Engineer: The site on FliT, a flagellar protein from Bacillales, is mostly helical and mixes greasy side chains with amides and acids. How can an antibody Fv cover the former while satisfying the latter?

The target is MEQLVKFIQKTNQLASILEAGLPNEGREDYIQSIHDLLGEREQILKSLPDLSNKLDENVKQQLVNLEKNIYGIMLEQQNMIKKDLQVLQLKKKKNNEYAEPYENVSIDGMFLDKKK

The starting design is VH: QVQLVESGGGVVQPGRSLRLSCAASGFTVSDYGIHWVRQAPGKGLEWVAIIRANGGRKYYADSVKGRFTISRDNSKNTLHLQMNSLRAEDTAIYYCARYNVRVGVDPTPYYDVVWGQGTTVTVSS VL: QSVLTQPPSVSEAPRQRVTISCSGSSSLSGILDINWYQQFPGKAPKLLIYYDDNRPSGVSDRFSGSKSGTSASLAISGLQSEDEAYYYCAALDHVNGRWVFGGGTKLTVL

Here is the predicted structure of the unmutated complex.
Amino acid sequence: MEQLVKFIQKTNQLASILEAGLPNEGREDYIQSIHDLLGEREQILKSLPDLSNKLDENVKQQLVNLEKNIYGIMLEQQNMIKKDLQVLQLKKKKNNEYAEPYENVSIDGMFLDKKK
Amino acid sequence: QVQLVESGGGVVQPGRSLRLSCAASGFTVSDYGIHWVRQAPGKGLEWVAIIRANGGRKYYADSVKGRFTISRDNSKNTLHLQMNSLRAEDTAIYYCARYNVRVGVDPTPYYDVVWGQGTTVTVSS
Amino acid sequence: QSVLTQPPSVSEAPRQRVTISCSGSSSLSGILDINWYQQFPGKAPKLLIYYDDNRPSGVSDRFSGSKSGTSASLAISGLQSEDEAYYYCAALDHVNGRWVFGGGTKLTVL
Repeated sequence: MEQLVKFIQKTNQLASILEAGLPNEGREDYIQSIHDLLGEREQILKSLPDLSNKLDENVKQQLVNLEKNIYGIMLEQQNMIKKDLQVLQLKKKKNNEYAEPYENVSIDGMFLDKKK
Repeated sequence: QVQLVESGGGVVQPGRSLRLSCAASGFTVSDYGIHWVRQAPGKGLEWVAIIRANGGRKYYADSVKGRFTISRDNSKNTLHLQMNSLRAEDTAIYYCARYNVRVGVDPTPYYDVVWGQGTTVTVSS
Repeated sequence: QSVLTQPPSVSEAPRQRVTISCSGSSSLSGILDINWYQQFPGKAPKLLIYYDDNRPSGVSDRFSGSKSGTSASLAISGLQSEDEAYYYCAALDHVNGRWVFGGGTKLTVL
């Protein structure tokens, strides 16, 4: 039970960060914070006992709905990052310039390998 | 200079409609989640609706669902609350509130809320 | 459904400490993040505490938040006459995408 409470607290922090939206500045720190929270959640899950008989069905469904909401926001933000990179590529092609902060970031799996 | 200014309040009869506006300055309205919160005379705060940043997902209180619609006008940097089929219990001061979450080196994110000063809606015969 | 219960009023003498409680109706409500707001008559609310126990910049350290089980608390130490206001707890409900407010507590400084 203590570890489930901790998991939900980390999940609420993750939800708060995601719901606030993708920032225009400081995206590297934003993405790192999401990655760190996903990693912390994964470690807590490894230590969780089987709680399938101890949780009310409404609580289980609310946790599922929370996870679905988080996943949906992460997909939306991945798409926004992809669009921004396409715009920067068009500006680089027109202006013959290099360098945007996201060129080396893998977008696929950036947030979502933790959703299992 | 982050600021929110509500407008569009007034006195209307039950069953009528009003459209509230929340004009934003110092930030782009689509970059943030923005709530509507109301307060009936002499009563507490009651959450009404939200439109989220980015994709603009919308959520409504059960008491207003189907009657109220939240929206953004990005060209005017303004949020709206369309209120249809108004009832006496909708009488309140209506606030818009922008929340923000900022990440930094601290594990706990910063949370911030900016409120407007409110606009008054009175629904009476 | 999640209802946050606050005492309708509290009072205490100047320079003393007061605690305002905020409790949910179920054990799951104790897991929600709790914010606290101060509201003076005729004014918009002001954020005092976020994520249970964090103070925004510019909020006095006389205000503190805590949470235990299904109950959250706002404590105000060194009471001053300007602390006389309404205080609301609010839960951040990420499942339903909403804020849930308590009924509010009027603080009177005697």

Analyst: All structures and outcomes here are computed, with binding judged from predicted interfaces rather than measured. H: and L: mark the binder's heavy and light chains, each numbered sequentially; unprefixed residues are FliT's. The template is the best design so far.

Engineer: What about H:Pro109 to Arg with L:Asp33 to Glu? The proline rests on Ile17, while the aspartate grazes Asn12 and Ser16.

Analyst: The design ranks worse. H:Arg109 leaves Ile17 for Gln13 and a hydrogen bond to Ser16, and L:Glu33 lies against Asn12. Losing nonpolar cover on Ile17 may be the cost.

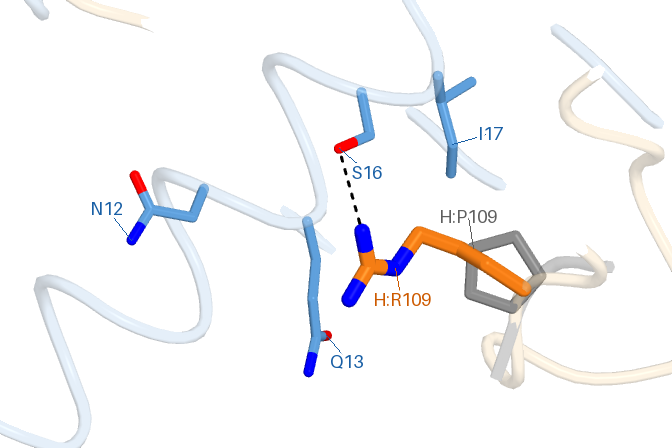
H:Pro109 to Arg near Gln13, Ser16 and Ile17, with old side chains gray, new ones orange and target residues blue. In every panel, a dashed line is a polar contact in that particular model; the text goes by what most predictions agree on, which may be fewer bonds.

Engineer: Take H:Tyr59 to Leu, H:Tyr99 to Lys, H:Val103 to Leu and L:Leu28 to Lys. Respectively, they brush Asn69, hydrogen-bond to Glu19's backbone, contact Ile17, Tyr30 and Ser33, and touch Gln62.

Analyst: Predicted affinity decreases sharply. No reliable binding arrangement emerges, so the cause is unclear.

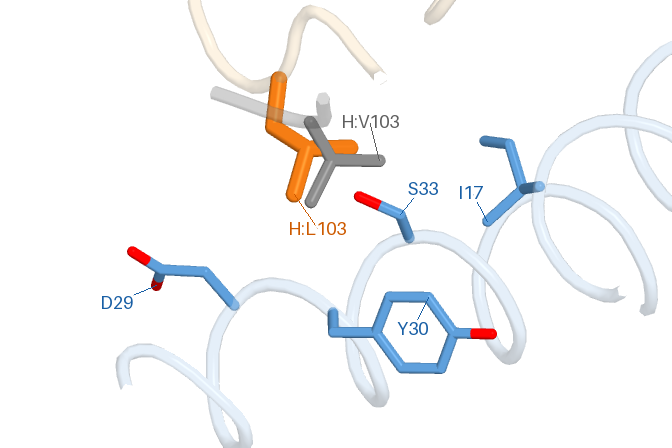
H:Val103 to Leu beside Ile17, Tyr30 and Ser33.

Engineer: And H:Gly33 to Asn with L:Gly97 to His? Neither glycine makes a lasting contact.

Analyst: The predicted effect is positive, and this becomes the template. H:Asn33 hydrogen-bonds to Glu19's backbone as H:Tyr99 lets go, while L:His97 skims Asn69. The amide may suit that backbone better, though the substitutions are not separated.

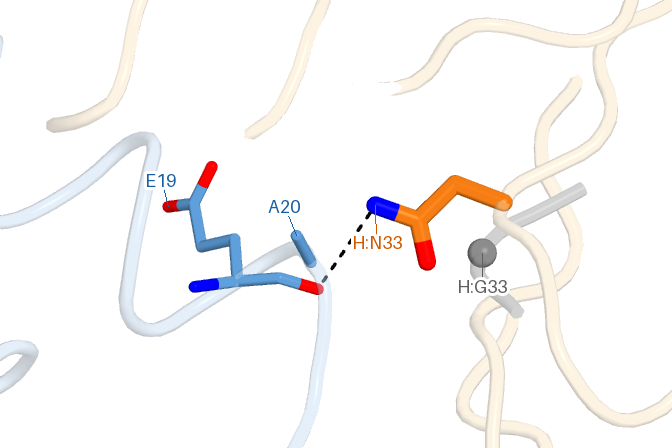
H:Gly33 to Asn beside Glu19 and Ala20.

Engineer: L:Leu92, in CDR-L3, has no persistent target contact. What does L:Leu92 to Arg do?

Analyst: It ranks about the same, so the template stays. The arginine forms a salt bridge with Glu19, but H:Arg52 already pairs with that acid, so extra charge may add little.

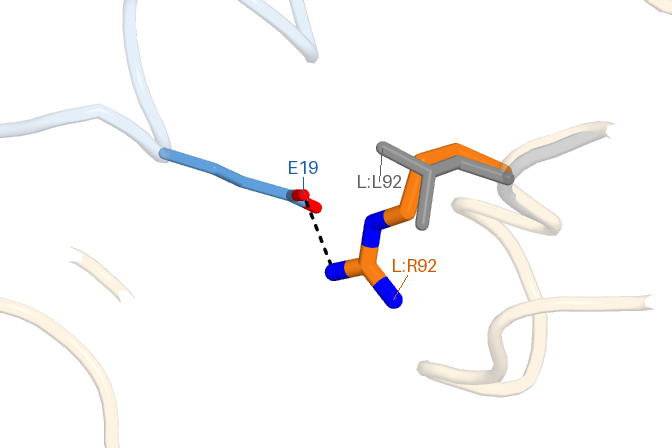
L:Leu92 to Arg beside Glu19.

Engineer: Consider H:Arg52 to Gln, H:Thr108 to Ile, L:Tyr51 to Lys and L:His94 to Thr. Besides that arginine's bridge, the threonine grazes Gln13, the tyrosine hydrogen-bonds to Ser16, and the histidine spans Asn12, Ala15, Ser16 and Glu19.

Analyst: This is expected to reduce affinity greatly. The binder shifts, the bridge gives way to a hydrogen bond, and L:Thr94 keeps the packing without the bonds to Ser16 and Glu19. L:Lys51 lands near Lys10, so repulsion may contribute.

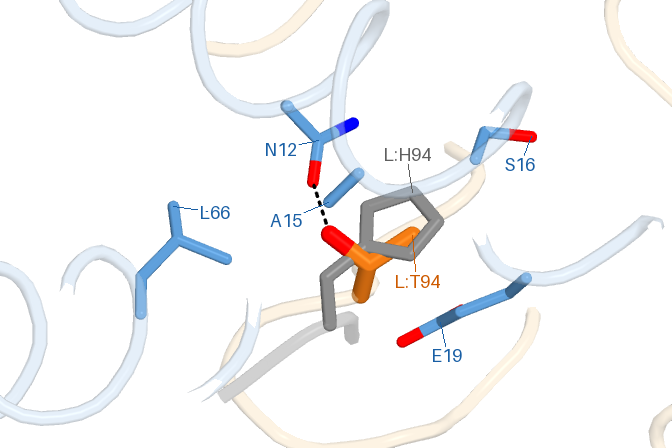
L:His94 to Thr among Asn12, Ala15, Ser16 and Glu19.

Engineer: What of H:Thr108 to Lys, H:Pro109 to Arg, L:Leu28 to Ala and L:Ile31 to Val? The heavy pair sits by Gln13, with the proline also on Ile17; both light residues contact Ile8, and the isoleucine also Val5.

Analyst: Predicted affinity decreases. Neither new positive side chain finds a partner, and L:Ala28 leaves Ile8, although L:Val31 keeps its contacts. Reduced hydrophobic packing is a plausible cause.

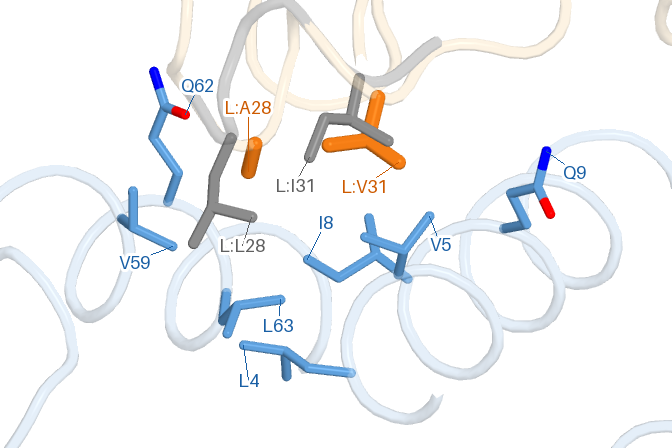
L:Ile31 to Val and L:Leu28 to Ala near Val5, Ile8 and Gln62.

Engineer: Suppose H:Asn33 to Arg, L:Ser27 to Thr, L:Leu32 to Ile and L:Tyr51 to Arg. The asparagine and tyrosine bond to Glu19's backbone and Ser16; the serine and leucine just reach Val59 and Asn12.

Analyst: That ranks far worse, with no dependable docking. The arginines may disrupt those hydrogen bonds, but no contacts are available to confirm it.

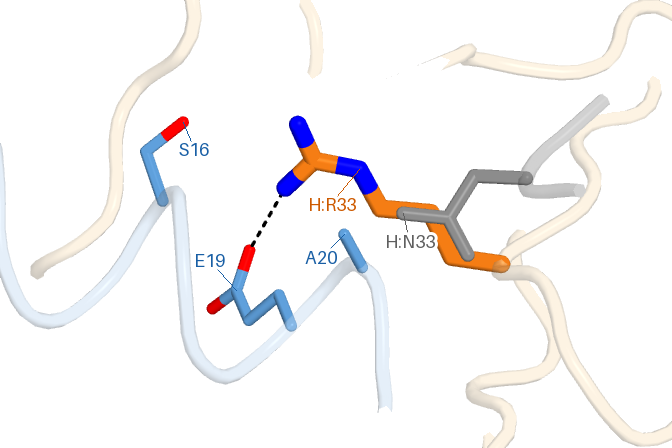
H:Asn33 to Arg near Ser16, Glu19 and Ala20.

Engineer: How about H:Arg57 to Asn, H:Val101 to Ala, L:Asp33 to Gly and L:Leu92 to Arg? H:Arg57 pairs with Glu76, the valine covers Ser16, Ile17 and Ala20, the aspartate skims Gln9, Asn12 and Gln13, and the leucine has no partner.

Analyst: The predicted effect is strongly negative, and the binder's placement is uncertain. L:Arg92 was neutral alone, so suspicion falls on the shortened side chains.

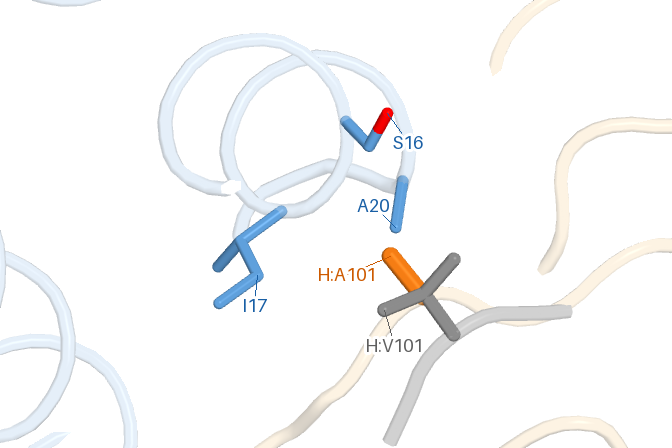
H:Val101 to Ala beside Ser16, Ile17 and Ala20.

Engineer: And H:Asn33 to Asp, H:Val101 to Ile, H:Val103 to Tyr and L:Leu28 to Asn? The asparagine holds Glu19's backbone, the valines lie along Ser16, Ile17, Ala20, Asp29, Tyr30 and Ser33, and the leucine meets Ile8.

Analyst: Predicted affinity decreases steeply. The binder moves, losing the Glu76 bridge, and H:Asp33 sits near the like-charged Glu19. H:Ile101 retains only Ala20 and H:Tyr103 only Tyr30, suggesting a poor fit for extra bulk.

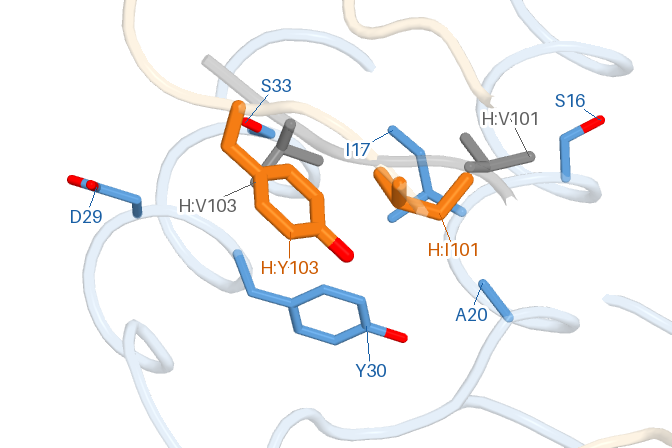
H:Val103 to Tyr and H:Val101 to Ile near Ile17, Ala20 and Tyr30.

Engineer: H:Arg52, in CDR-H2, lies against Glu19 and forms a salt bridge with it. What happens with H:Arg52 to Trp?

Analyst: It is expected to enhance affinity and becomes the template. The indole covers Glu19 and Ile73, and L:His97 gains a hydrogen bond to Glu19, though H:Asn54 loses its bond to Leu22's backbone. Broad packing apparently outweighs the salt bridge while the acid keeps polar partners.

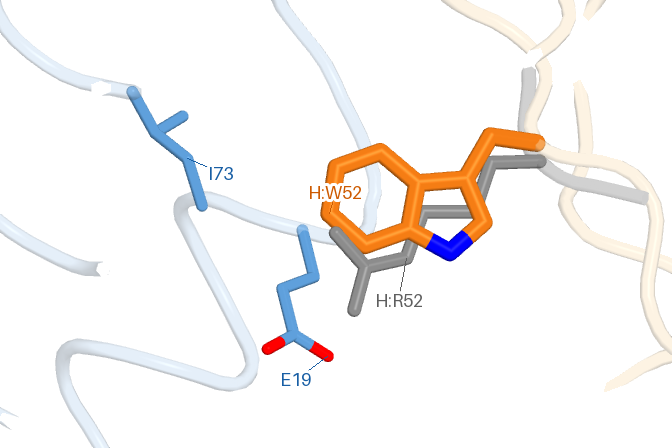
H:Arg52 to Trp beside Glu19 and Ile73.

Engineer: What about H:Tyr99 to Met? That tyrosine now has no stable target contact.

Analyst: The design ranks worse. Methionine makes none either, so contacts do not explain it; the ring may support CDR-H3.

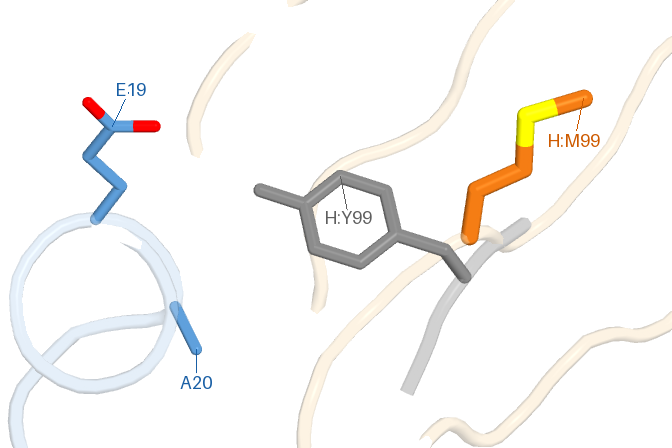
H:Tyr99 to Met near Glu19 and Ala20.

Engineer: Take H:Val105 to Ser with L:Asp33 to Glu. The valine is off the interface, and the aspartate rests against Gln9 and Asn12.

Analyst: Predicted affinity is essentially unchanged, and the template stays. H:Ser105 finds no partner, while L:Glu33 brushes Gln9, Asn12 and Gln13. Either acid seems tolerable here.

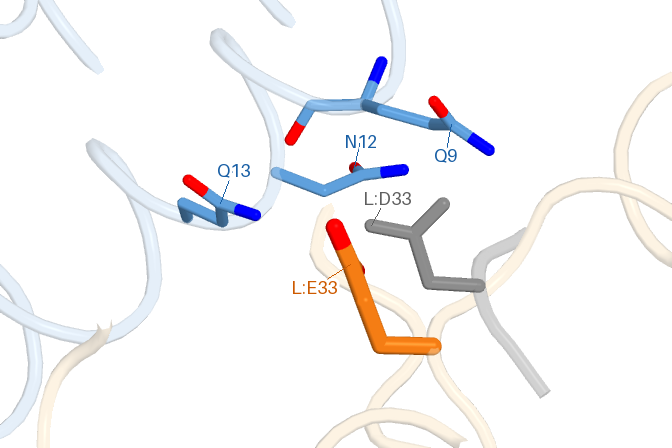
L:Asp33 to Glu near Gln9, Asn12 and Gln13.

Engineer: And H:Trp52 to Arg with H:Pro109 to Asn? The tryptophan covers Glu19 and Ile73, the proline Gln13 and Ile17.

Analyst: The predicted effect is negative. The salt bridge returns, but the Ile73 contact and L:His97's bond to Glu19 go, and H:Asn109 disengages. Both isoleucines lose cover, which probably matters.

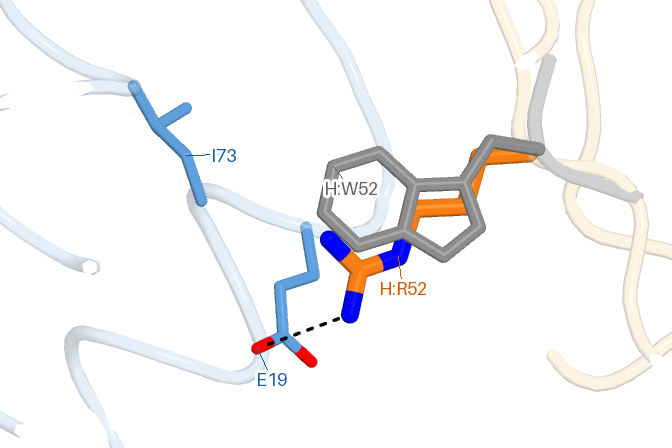
H:Trp52 to Arg beside Glu19 and Ile73.

Engineer: Consider H:Tyr99 to Leu with L:Asp33 to Asn. The tyrosine is unengaged, and the aspartate contacts Gln9 and Asn12.

Analyst: This ranks far worse. H:Leu99 remains unengaged, and L:Asn33 only skims the helix from Gln9 to Ser16. These small contact changes hardly explain the drop; losing the ring or the charge could.

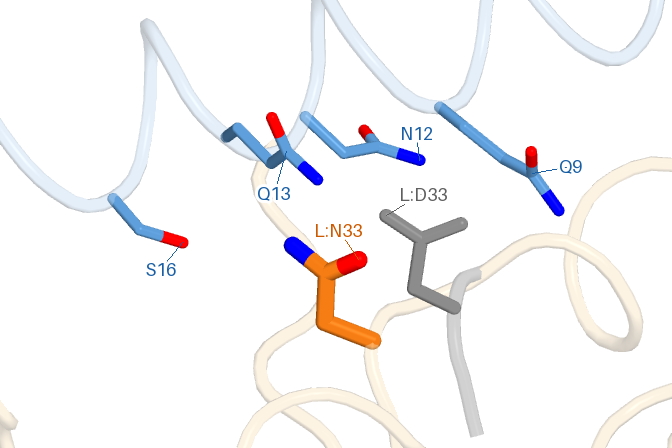
L:Asp33 to Asn near Gln9, Asn12, Gln13 and Ser16.

Engineer: What of L:Gly30 to Leu, L:Asp33 to Glu, L:Leu92 to Arg and L:Arg98 to Ile? The glycine grazes Ile8, the aspartate contacts Gln9 and Asn12, and the others have no regular partner.

Analyst: Predicted affinity increases, making this the template. L:Leu30 settles on Ile8, L:Glu33 touches Asn12, L:Arg92 bridges to Glu19, and L:Ile98 stays clear. H:Pro109 also reaches Leu37, and L:Ser27 bonds to Asp56. Covering Ile8 may help, as may the bridge now that H:Arg52 is gone, but neither is isolated.

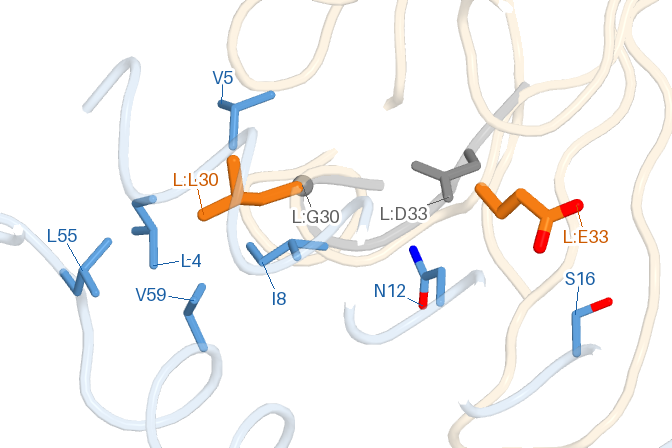
L:Gly30 to Leu and L:Asp33 to Glu near Ile8 and Asn12.

Engineer: Which design is best overall, and what does FliT want?

Analyst: This last template, which ranks far better than the start: VH: QVQLVESGGGVVQPGRSLRLSCAASGFTVSDYNIHWVRQAPGKGLEWVAIIWANGGRKYYADSVKGRFTISRDNSKNTLHLQMNSLRAEDTAIYYCARYNVRVGVDPTPYYDVVWGQGTTVTVSS VL: QSVLTQPPSVSEAPRQRVTISCSGSSSLSLILEINWYQQFPGKAPKLLIYYDDNRPSGVSDRFSGSKSGTSASLAISGLQSEDEAYYYCAARDHVNHIWVFGGGTKLTVL

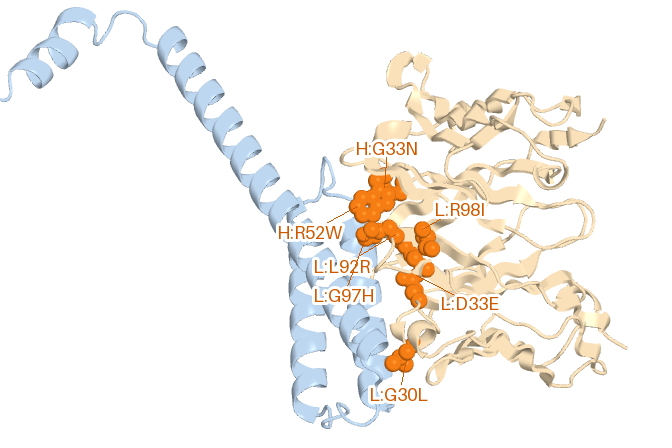
The final complex, with FliT pale blue, the binder pale orange and side chains differing from the start as orange spheres.

Analyst: The predictions favor surrounding Glu19 with polar partners: H:Asn33 at its backbone, and L:His94, L:His97 and L:Arg92 at its side chain. They favor nonpolar cover nearby, with H:Trp52 on Ile73, L:Leu30 on Ile8, and compact H:Val101, H:Val103 and H:Pro109 around Ile17. The best design also keeps H:Arg57 for Glu76, L:Tyr51 for Ser16, and H:Tyr99 despite its lack of contact.

They disfavor replacing that tyrosine and, less certainly because the substitutions came in groups, an acid beside Glu19, positive charge near Lys10, resized valines, or polar replacements for H:Pro109.